# Recognition of a DUF1428 protein by a minibinder

The target is a DUF1428 domain-containing protein from Alphaproteobacteria.

Target sequence: MTYVDVFVAAVPHKNKAEYIRHAEAFAKMFKRQGAIAYSEAWGDDVPDGTVTSMPMAVQKTEDEDVVVGWTIWPDKTTRDAGWAAAESDPTMAEFGSTMPFDGKRMIYGGFNQIVSG

Starting binder: SPVFDPEKRKKGLKLVKKLQKKIKKIFASGKSDLEAFKRLQEYFAQIREAAKYFTAEEIKKVIAYLRKIGPDYPFAVYVLTHALRVRVAELEA

Backbone model:
């Protein structure tokens, strides 16, 4: 069954170019590890909400934008092996040394795909 | 299934405490550079190896402590503890 990882982050506007470089490195890593697809999207029309919202969930400041990403895996077994390999991948070492956003506010999870179009 | 070896479990728990102190120092630096993060990967690999002999509850305590000492790097900790979380799920199944 297709498996999906999703994250939402708050990223400073000024760090967009550096963020994209990290996102491209992650895309190569996860594709190498068997992901069907890796995507990230920069917020454009993201409602502020009053009860809840993506901006509220990541505690976005005025100097930041919401970013969403997802990784599509053929199954959970492949996803788990891919994440286990990521634990020792050089991409992870670079990520920790040059993170261009506040990782504390990032939210994430793994999901079983229930509908596909 | 847990690998039953009480001596390796005891040695492993002691080793993990030492590694957690080293990891805490890296996190408390306020920044990590490439060399510091390479050391994190090595330390987490040793924790994963030791954890083969732990109960699910012992592994959960290890994960919780790593999250507690790395508040500035929750995603990196999430990735580096993935195999430990898979192991907990296996033991509790």
């Amino acid at each position: 069954m297709t498996y999906v990882d999703v994250f939402v982050a708050a990223v400073p506007h000024k760090n967009k170019a550096e963020y994209i470089r990290h996102a491209e490195a992650f895309a190569k890593m996860f594709k190498r590890q068997g992901a069907i697809a890796y995507s990230e999207a920069w917020g454009d029309d993201v409602p502020d909400g009053t009860v809840t919202s993506m901006p509220m969930a990541v505690q976005k400041t005025e100097d930041e934008d919401v970013v969403v990403g997802w990784t599509i895996w053929p199954d959970k077994t492949t996803r788990d092996a891919g994440w286990a390999a990521a634990e020792s991948d050089p991409t992870m070492a670079e990520f920790g040394s040059t993170m261009p956003f506040d990782g504390k506010r990032m939210i994430y999870g793994g999901f079983n795909q229930i509908v596909s179009g | 299934s847990p690998v039953f070896d009480p001596e390796k479990r005891k040695k492993g728990l002691k080793l993990v405490k030492k590694l957690q102190k080293k990891i805490k120092k890296i996190f408390a630096s306020g920044k990590s550079d490439l060399e510091a993060f390479k050391r994190l990967q090595e330390y987490f690999a040793q924790i994963r190896e030791a954890a083969k002999y732990f109960t699910a509850e012992e592994i959960k305590k290890v994960i919780a402590y790593l999250r507690k000492i790395g508040p500035d790097y929750p995603f990196a900790v999430y990735v580096l503890t993935h195999a430990l979380r898979v192991r907990v799920a296996e033991l509790e199944a």

All structures and binding effects described here are computed predictions; none is measured.

## The binder's loop and helices beside target residues 87–99

The first mutant, D33N with A83M, likely disfavors complex formation strongly. In the starting binder, loop residue D33 only grazes target S97, while A83 in helix 4 forms a backbone hydrogen bond to target E87. The mutant cannot be placed reliably on the target. Methionine may be too bulky at position 83, but either replacement could be responsible. The starting binder remains the running best.

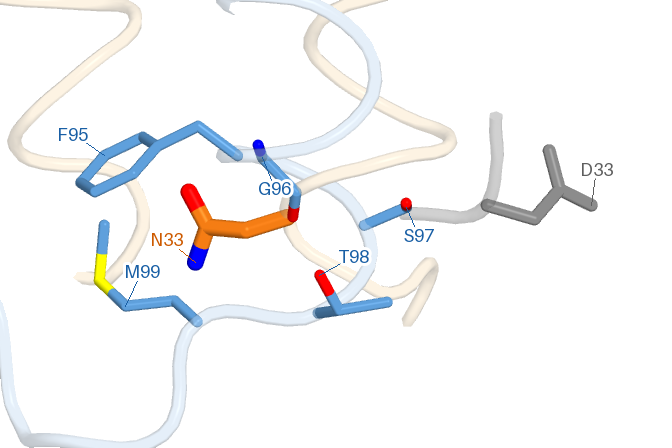
D33N, overlaid on the starting pose near target F95 to M99, with the old side chain gray, the new one orange and target residues blue. Each close-up shows one of several predicted models, with close polar atoms joined by dashes; only those that persist from model to model count as bonds in the text.

For S32L, the predicted effect on binding is highly favorable, and this mutant becomes the running best. Serine in the binder's loop hydrogen-bonds to the backbone of target G96, whereas leucine merely brushes G96 and S97. Binder H82 also loses its backbone hydrogen bond to target E87. These contacts do not explain the gain, and they show that losing hydrogen bonds need not harm a design.

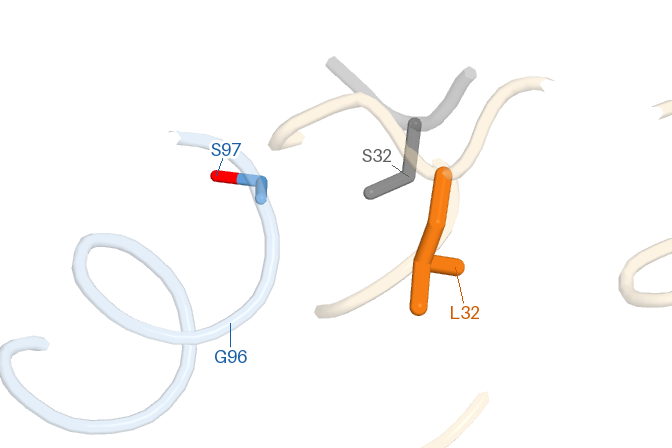
S32L beside target G96 and S97.

With F37M and A76F, predicted binding improves relative to the running best, and both are carried forward. In binder helix 2, methionine keeps the phenylalanine's contacts with target A93 and G96 and exchanges M92 for S97. In helix 4, where A76 has no persistent contact, F76 reaches target M92, F95, G96 and M99. Covering this largely nonpolar patch may help, though neither replacement is tested alone.

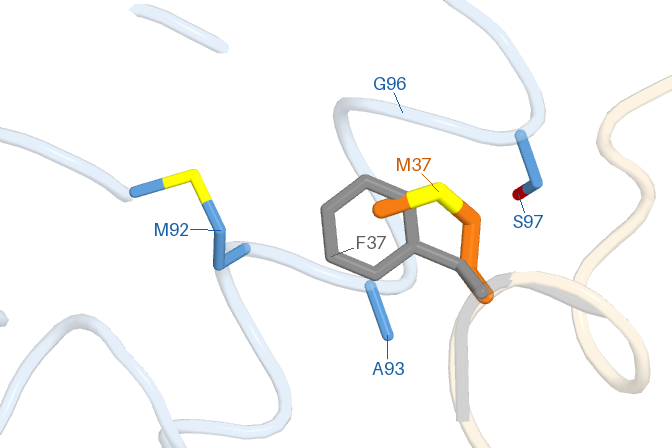
F37M beside target M92, A93, G96 and S97.

## Helix 4 along the target surface

If we introduce P74F, we expect much looser binding, and proline is retained. Binder P74 rests against target K104, but phenylalanine lies against target Y108 instead. Farther along the helix, binder H82 gains a hydrogen bond to target D80 and loses its packing against A84 and E87. Proline often suits the beginning of a helix, and a large ring in its place may shift how the whole helix sits.

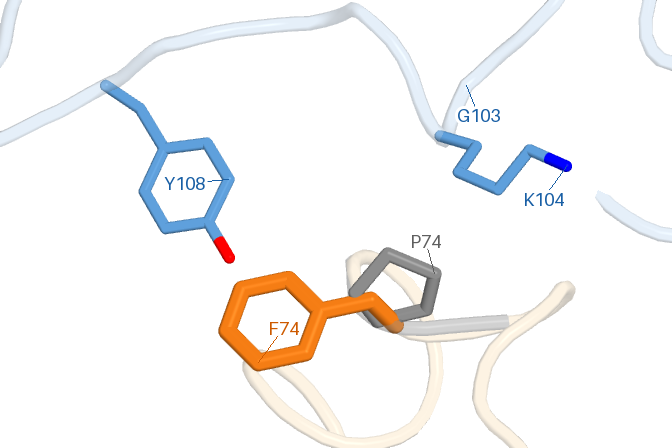
P74F near target G103, K104 and Y108.

If F76L is applied to the binder, predicted binding stays about level, so the running best keeps F76. Leucine still meets target G96 and M99 but no longer reaches M92 or F95. The aromatic ring and its wider reach thus appear dispensable.

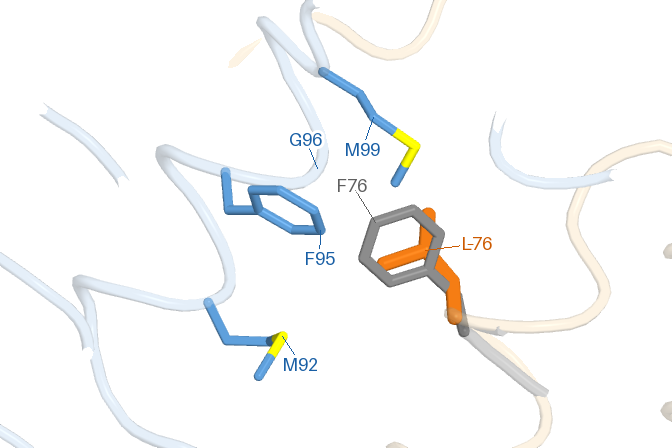
F76L near target M92, F95, G96 and M99.

For L32K together with L80Q, the computed verdict is strongly unfavorable, and neither is kept. Lysine skims target G96 and S97 much as leucine does. Binder Q80 preserves the leucine's contact with target E87 and adds a hydrogen bond to its backbone. Although some packing appears elsewhere, binder F76 loses target F95, G96 and M99. Exchanging two leucines for polar residues may unsettle the nonpolar fit by more than a hydrogen bond can repay.

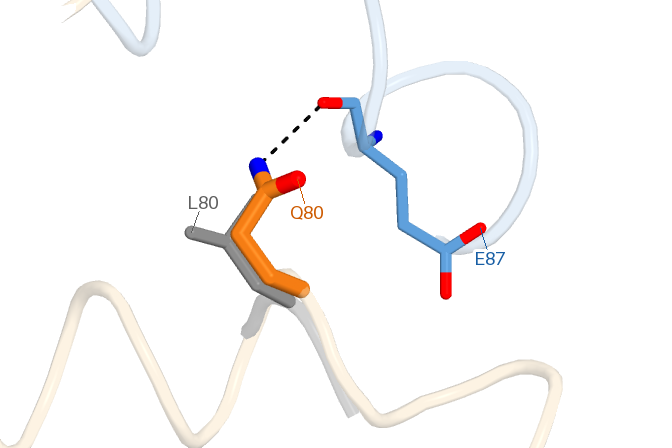
L80Q beside target E87.

P74K with Y78S likely disfavors complex formation, and the running best stands. Binder P74 and Y78 lie against target K104 and Y108, respectively, and their replacements make only glancing contact. Serine lacks the tyrosine's broad surface, while the new lysine brings a positive charge near target K104; either could account for the loss. The contacts of binder H82 also rearrange much as they do with P74F.

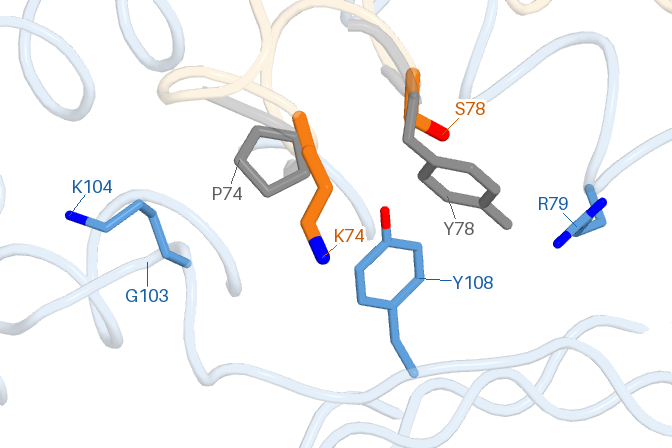
P74K and Y78S near target R79, G103, K104 and Y108.

## The nonpolar patch and its rim

With L32V and L34I introduced, the model predicts far looser binding, so both leucines stay. Binder V32 brushes only target S97, and I34 keeps the contact with target E94 but gives up A93. Binder F76 again loses target F95, G96 and M99. Both replacements are nonpolar but branch closer to the backbone than leucine, which suggests that shape matters here as well as hydrophobicity.

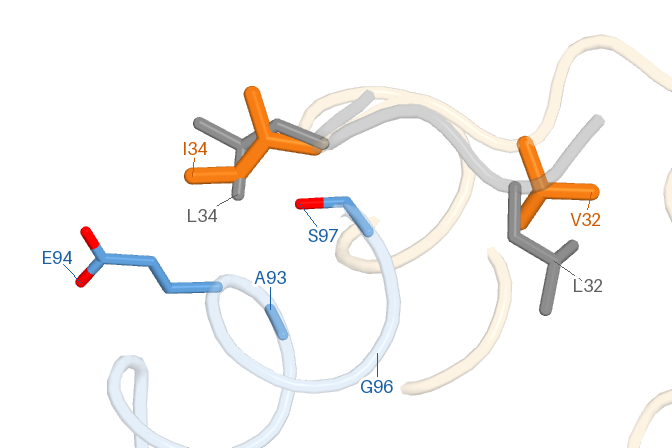
L32V and L34I near target A93, E94, G96 and S97.

Applying F75R and V79A is expected to send binding sharply down, and the pair is dropped. In the running best, F75 nestles against target F95, M106 and Y108, and binder V79 against target W83 and M92. No dependable model of the mutant complex emerges. A charge among aromatic and methionine side chains is probably costly, as is the space left by shortening valine, but their shares cannot be separated.

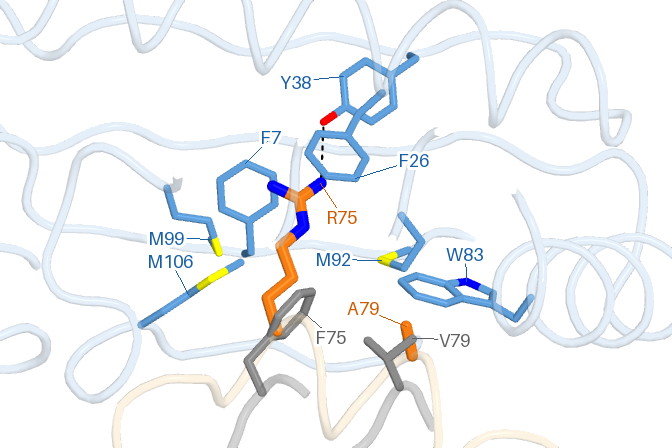
F75R and V79A with target F7, F26, Y38, W83, M92, M99 and M106.

L32F on its own is computed to be unfavorable, and leucine remains. Both side chains touch target G96 and S97 only lightly, so the contacts offer no explanation. A larger nonpolar residue at this loop position is evidently not automatically a better one.

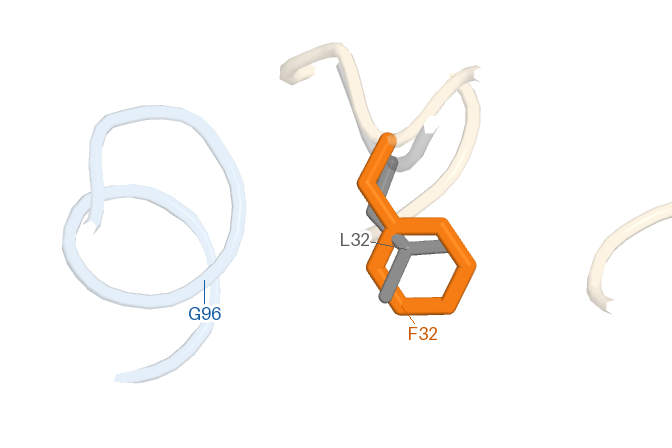
L32F beside target G96.

F76I with A83S likely favors complex formation, and this mutant becomes the running best. Isoleucine gives up the phenylalanine's packing and only grazes target G96. Binder S83 keeps the backbone hydrogen bond to target E87 and adds one through its hydroxyl, while binder H82 regains its backbone bond to the same glutamate. A small donor suits a carboxylate already held close to the backbone. That is a plausible source of the gain, though the serine's contribution is not isolated.

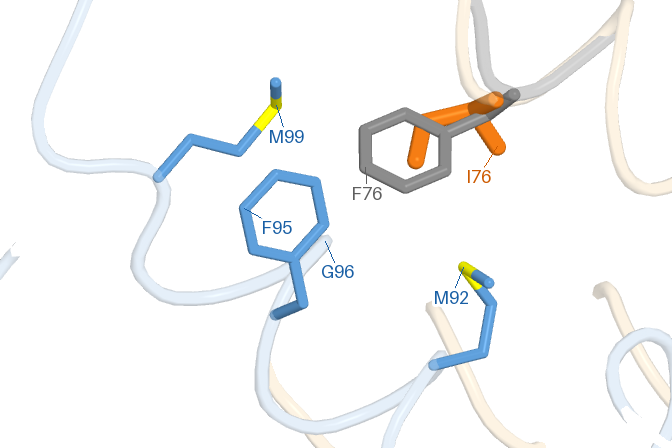
F76I near target M92, F95, G96 and M99.

The predicted effect of L34D is unfavorable, so it is not adopted. Binder L34 lies across target A93 and E94, and aspartate trades that packing for a hydrogen bond to target S97. The bond probably fails to make up for the lost nonpolar contact, and a negative charge near target E94 may add to the cost.

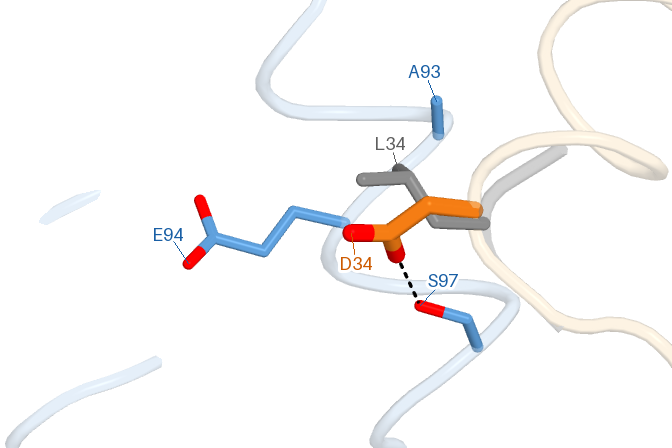
L34D near target A93, E94 and S97.

## Around target E87 and R79

Relative to the running best, modelled binding deteriorates with R48N and T81H, and neither is retained. Binder R48 reaches from helix 2 to form a salt bridge with target E87, whereas the shorter, neutral asparagine offers only a hydrogen bond. Binder H81 lacks the threonine's slight contact with E87, and neighboring H82 loses its packing and backbone bond there. A weaker hold on this glutamate is the likely cause.

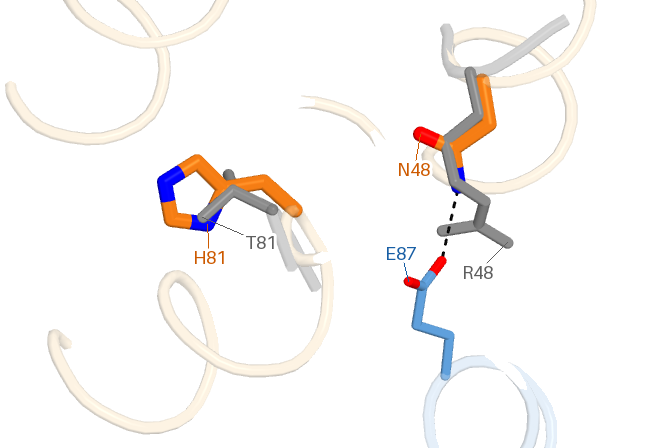
R48N and T81H around target E87.

If we introduce Y78R, we expect roughly steady binding, and the running best keeps its tyrosine. Arginine also lies against target Y108, although its charge comes close to that of target R79. Its long chain and flat end may stand in for the ring, as the small serine in the earlier mutant does not.

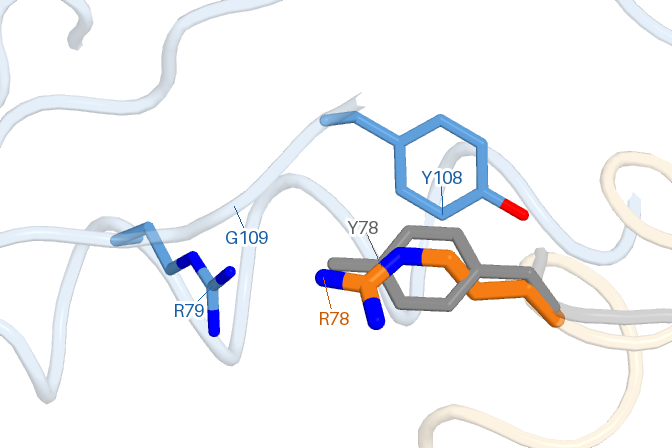
Y78R near target R79, Y108 and G109.

## The two contact helices and their adjoining loops

When M37Y and L80M are applied, predicted binding goes down, and the pair is set aside. Binder Y37 meets target M92, A93 and G96, as the original phenylalanine does, and loses the methionine's contact with S97. Binder M80 only skims target E87, where leucine packs against it. The result fits a preference for a flexible chain over a ring at position 37, but the change at position 80 could equally explain it.

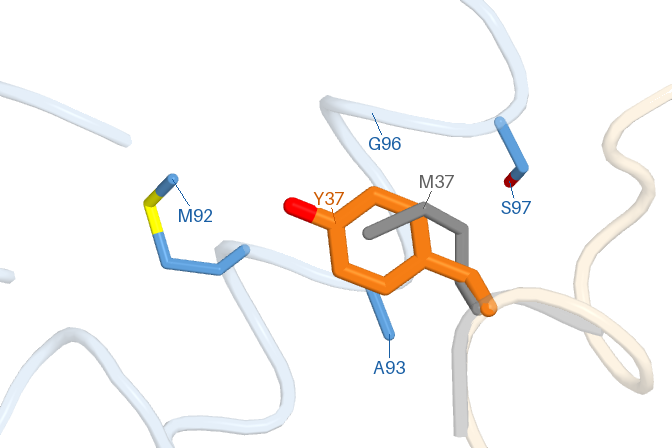
M37Y beside target M92, A93, G96 and S97.

For M37E with Q41I, the computed call is strongly unfavorable, leaving the running best unchanged. Binder M37 covers target A93, G96 and S97, while binder Q41 hydrogen-bonds to the backbone of target E87 and D89 and rests on S88. The mutant's bound position is too uncertain to interpret. Isoleucine's side chain cannot form those bonds, and glutamate would bring a charge against an uncharged surface, so both may contribute.

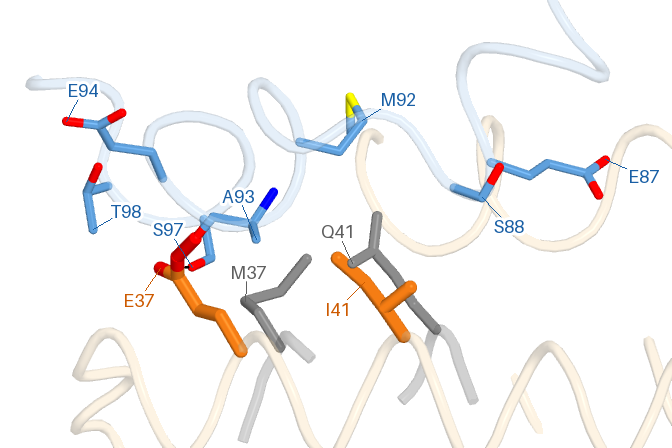
M37E and Q41I with target E87, S88, M92, A93, E94, S97 and T98.

T81R with S83H likely disfavors complex formation by a wide margin, and neither is carried forward. Binder R81, like threonine, hardly meets target E87. Binder H83 keeps the backbone bond to that glutamate but lacks the serine's side-chain bond, and binder R48 and H82 stop packing against it. Together with the mutant containing A83M, this suggests that there is little room at binder position 83.

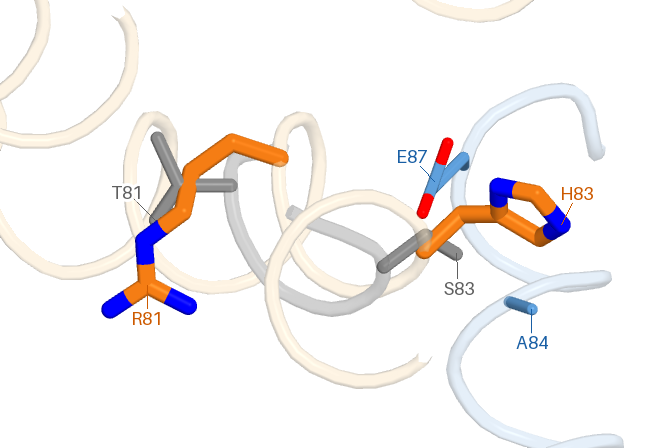
T81R and S83H near target A84 and E87.

L32I with D72E has no appreciable predicted effect, so the running best holds. Isoleucine brushes target G96 and S97 as leucine does. In the loop before helix 4, binder E72 keeps the aspartate's contact with target K104 and adds a salt bridge. Competition from water may leave that bridge worth little, or the two replacements may offset each other.

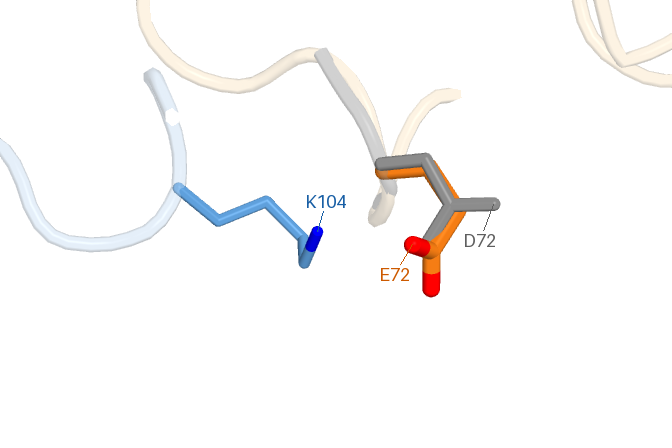
D72E beside target K104.

## The interface as a whole

The best design overall carries S32L, F37M, A76I and A83S relative to the start. It is predicted to bind far better than the starting binder, and its interface is modelled with confidence.

Final binder: SPVFDPEKRKKGLKLVKKLQKKIKKIFASGKLDLEAMKRLQEYFAQIREAAKYFTAEEIKKVIAYLRKIGPDYPFIVYVLTHSLRVRVAELEA

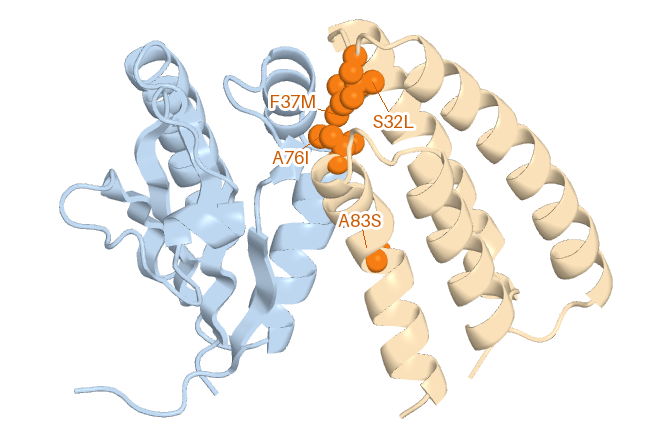
The final complex, with the target pale blue, the binder pale orange and the side chains that differ from the start shown as orange spheres.

The predictions favor a binder that surrounds target E87: a salt bridge from R48, hydrogen bonds from Q41 to the target backbone, nonpolar packing from L80 and a small hydroxyl side chain at position 83. Binder H82 links this site to target D80 and W83. Nonpolar contacts carry much of the rest, with binder F75 and V79 on the target's aromatic and methionine residues, binder L34 and M37 along target A93 to S97, and binder P74 against target K104.

Leucine is favored at binder position 32 despite its slight contact. Position 76 accepts several nonpolar side chains, and position 78 accepts tyrosine or arginine. The predictions argue against bulk at binder position 83, charge at 34, 37 or 75, replacing P74, and trading nonpolar packing for an extra hydrogen bond. Many of these preferences rest on paired replacements and are correspondingly less certain.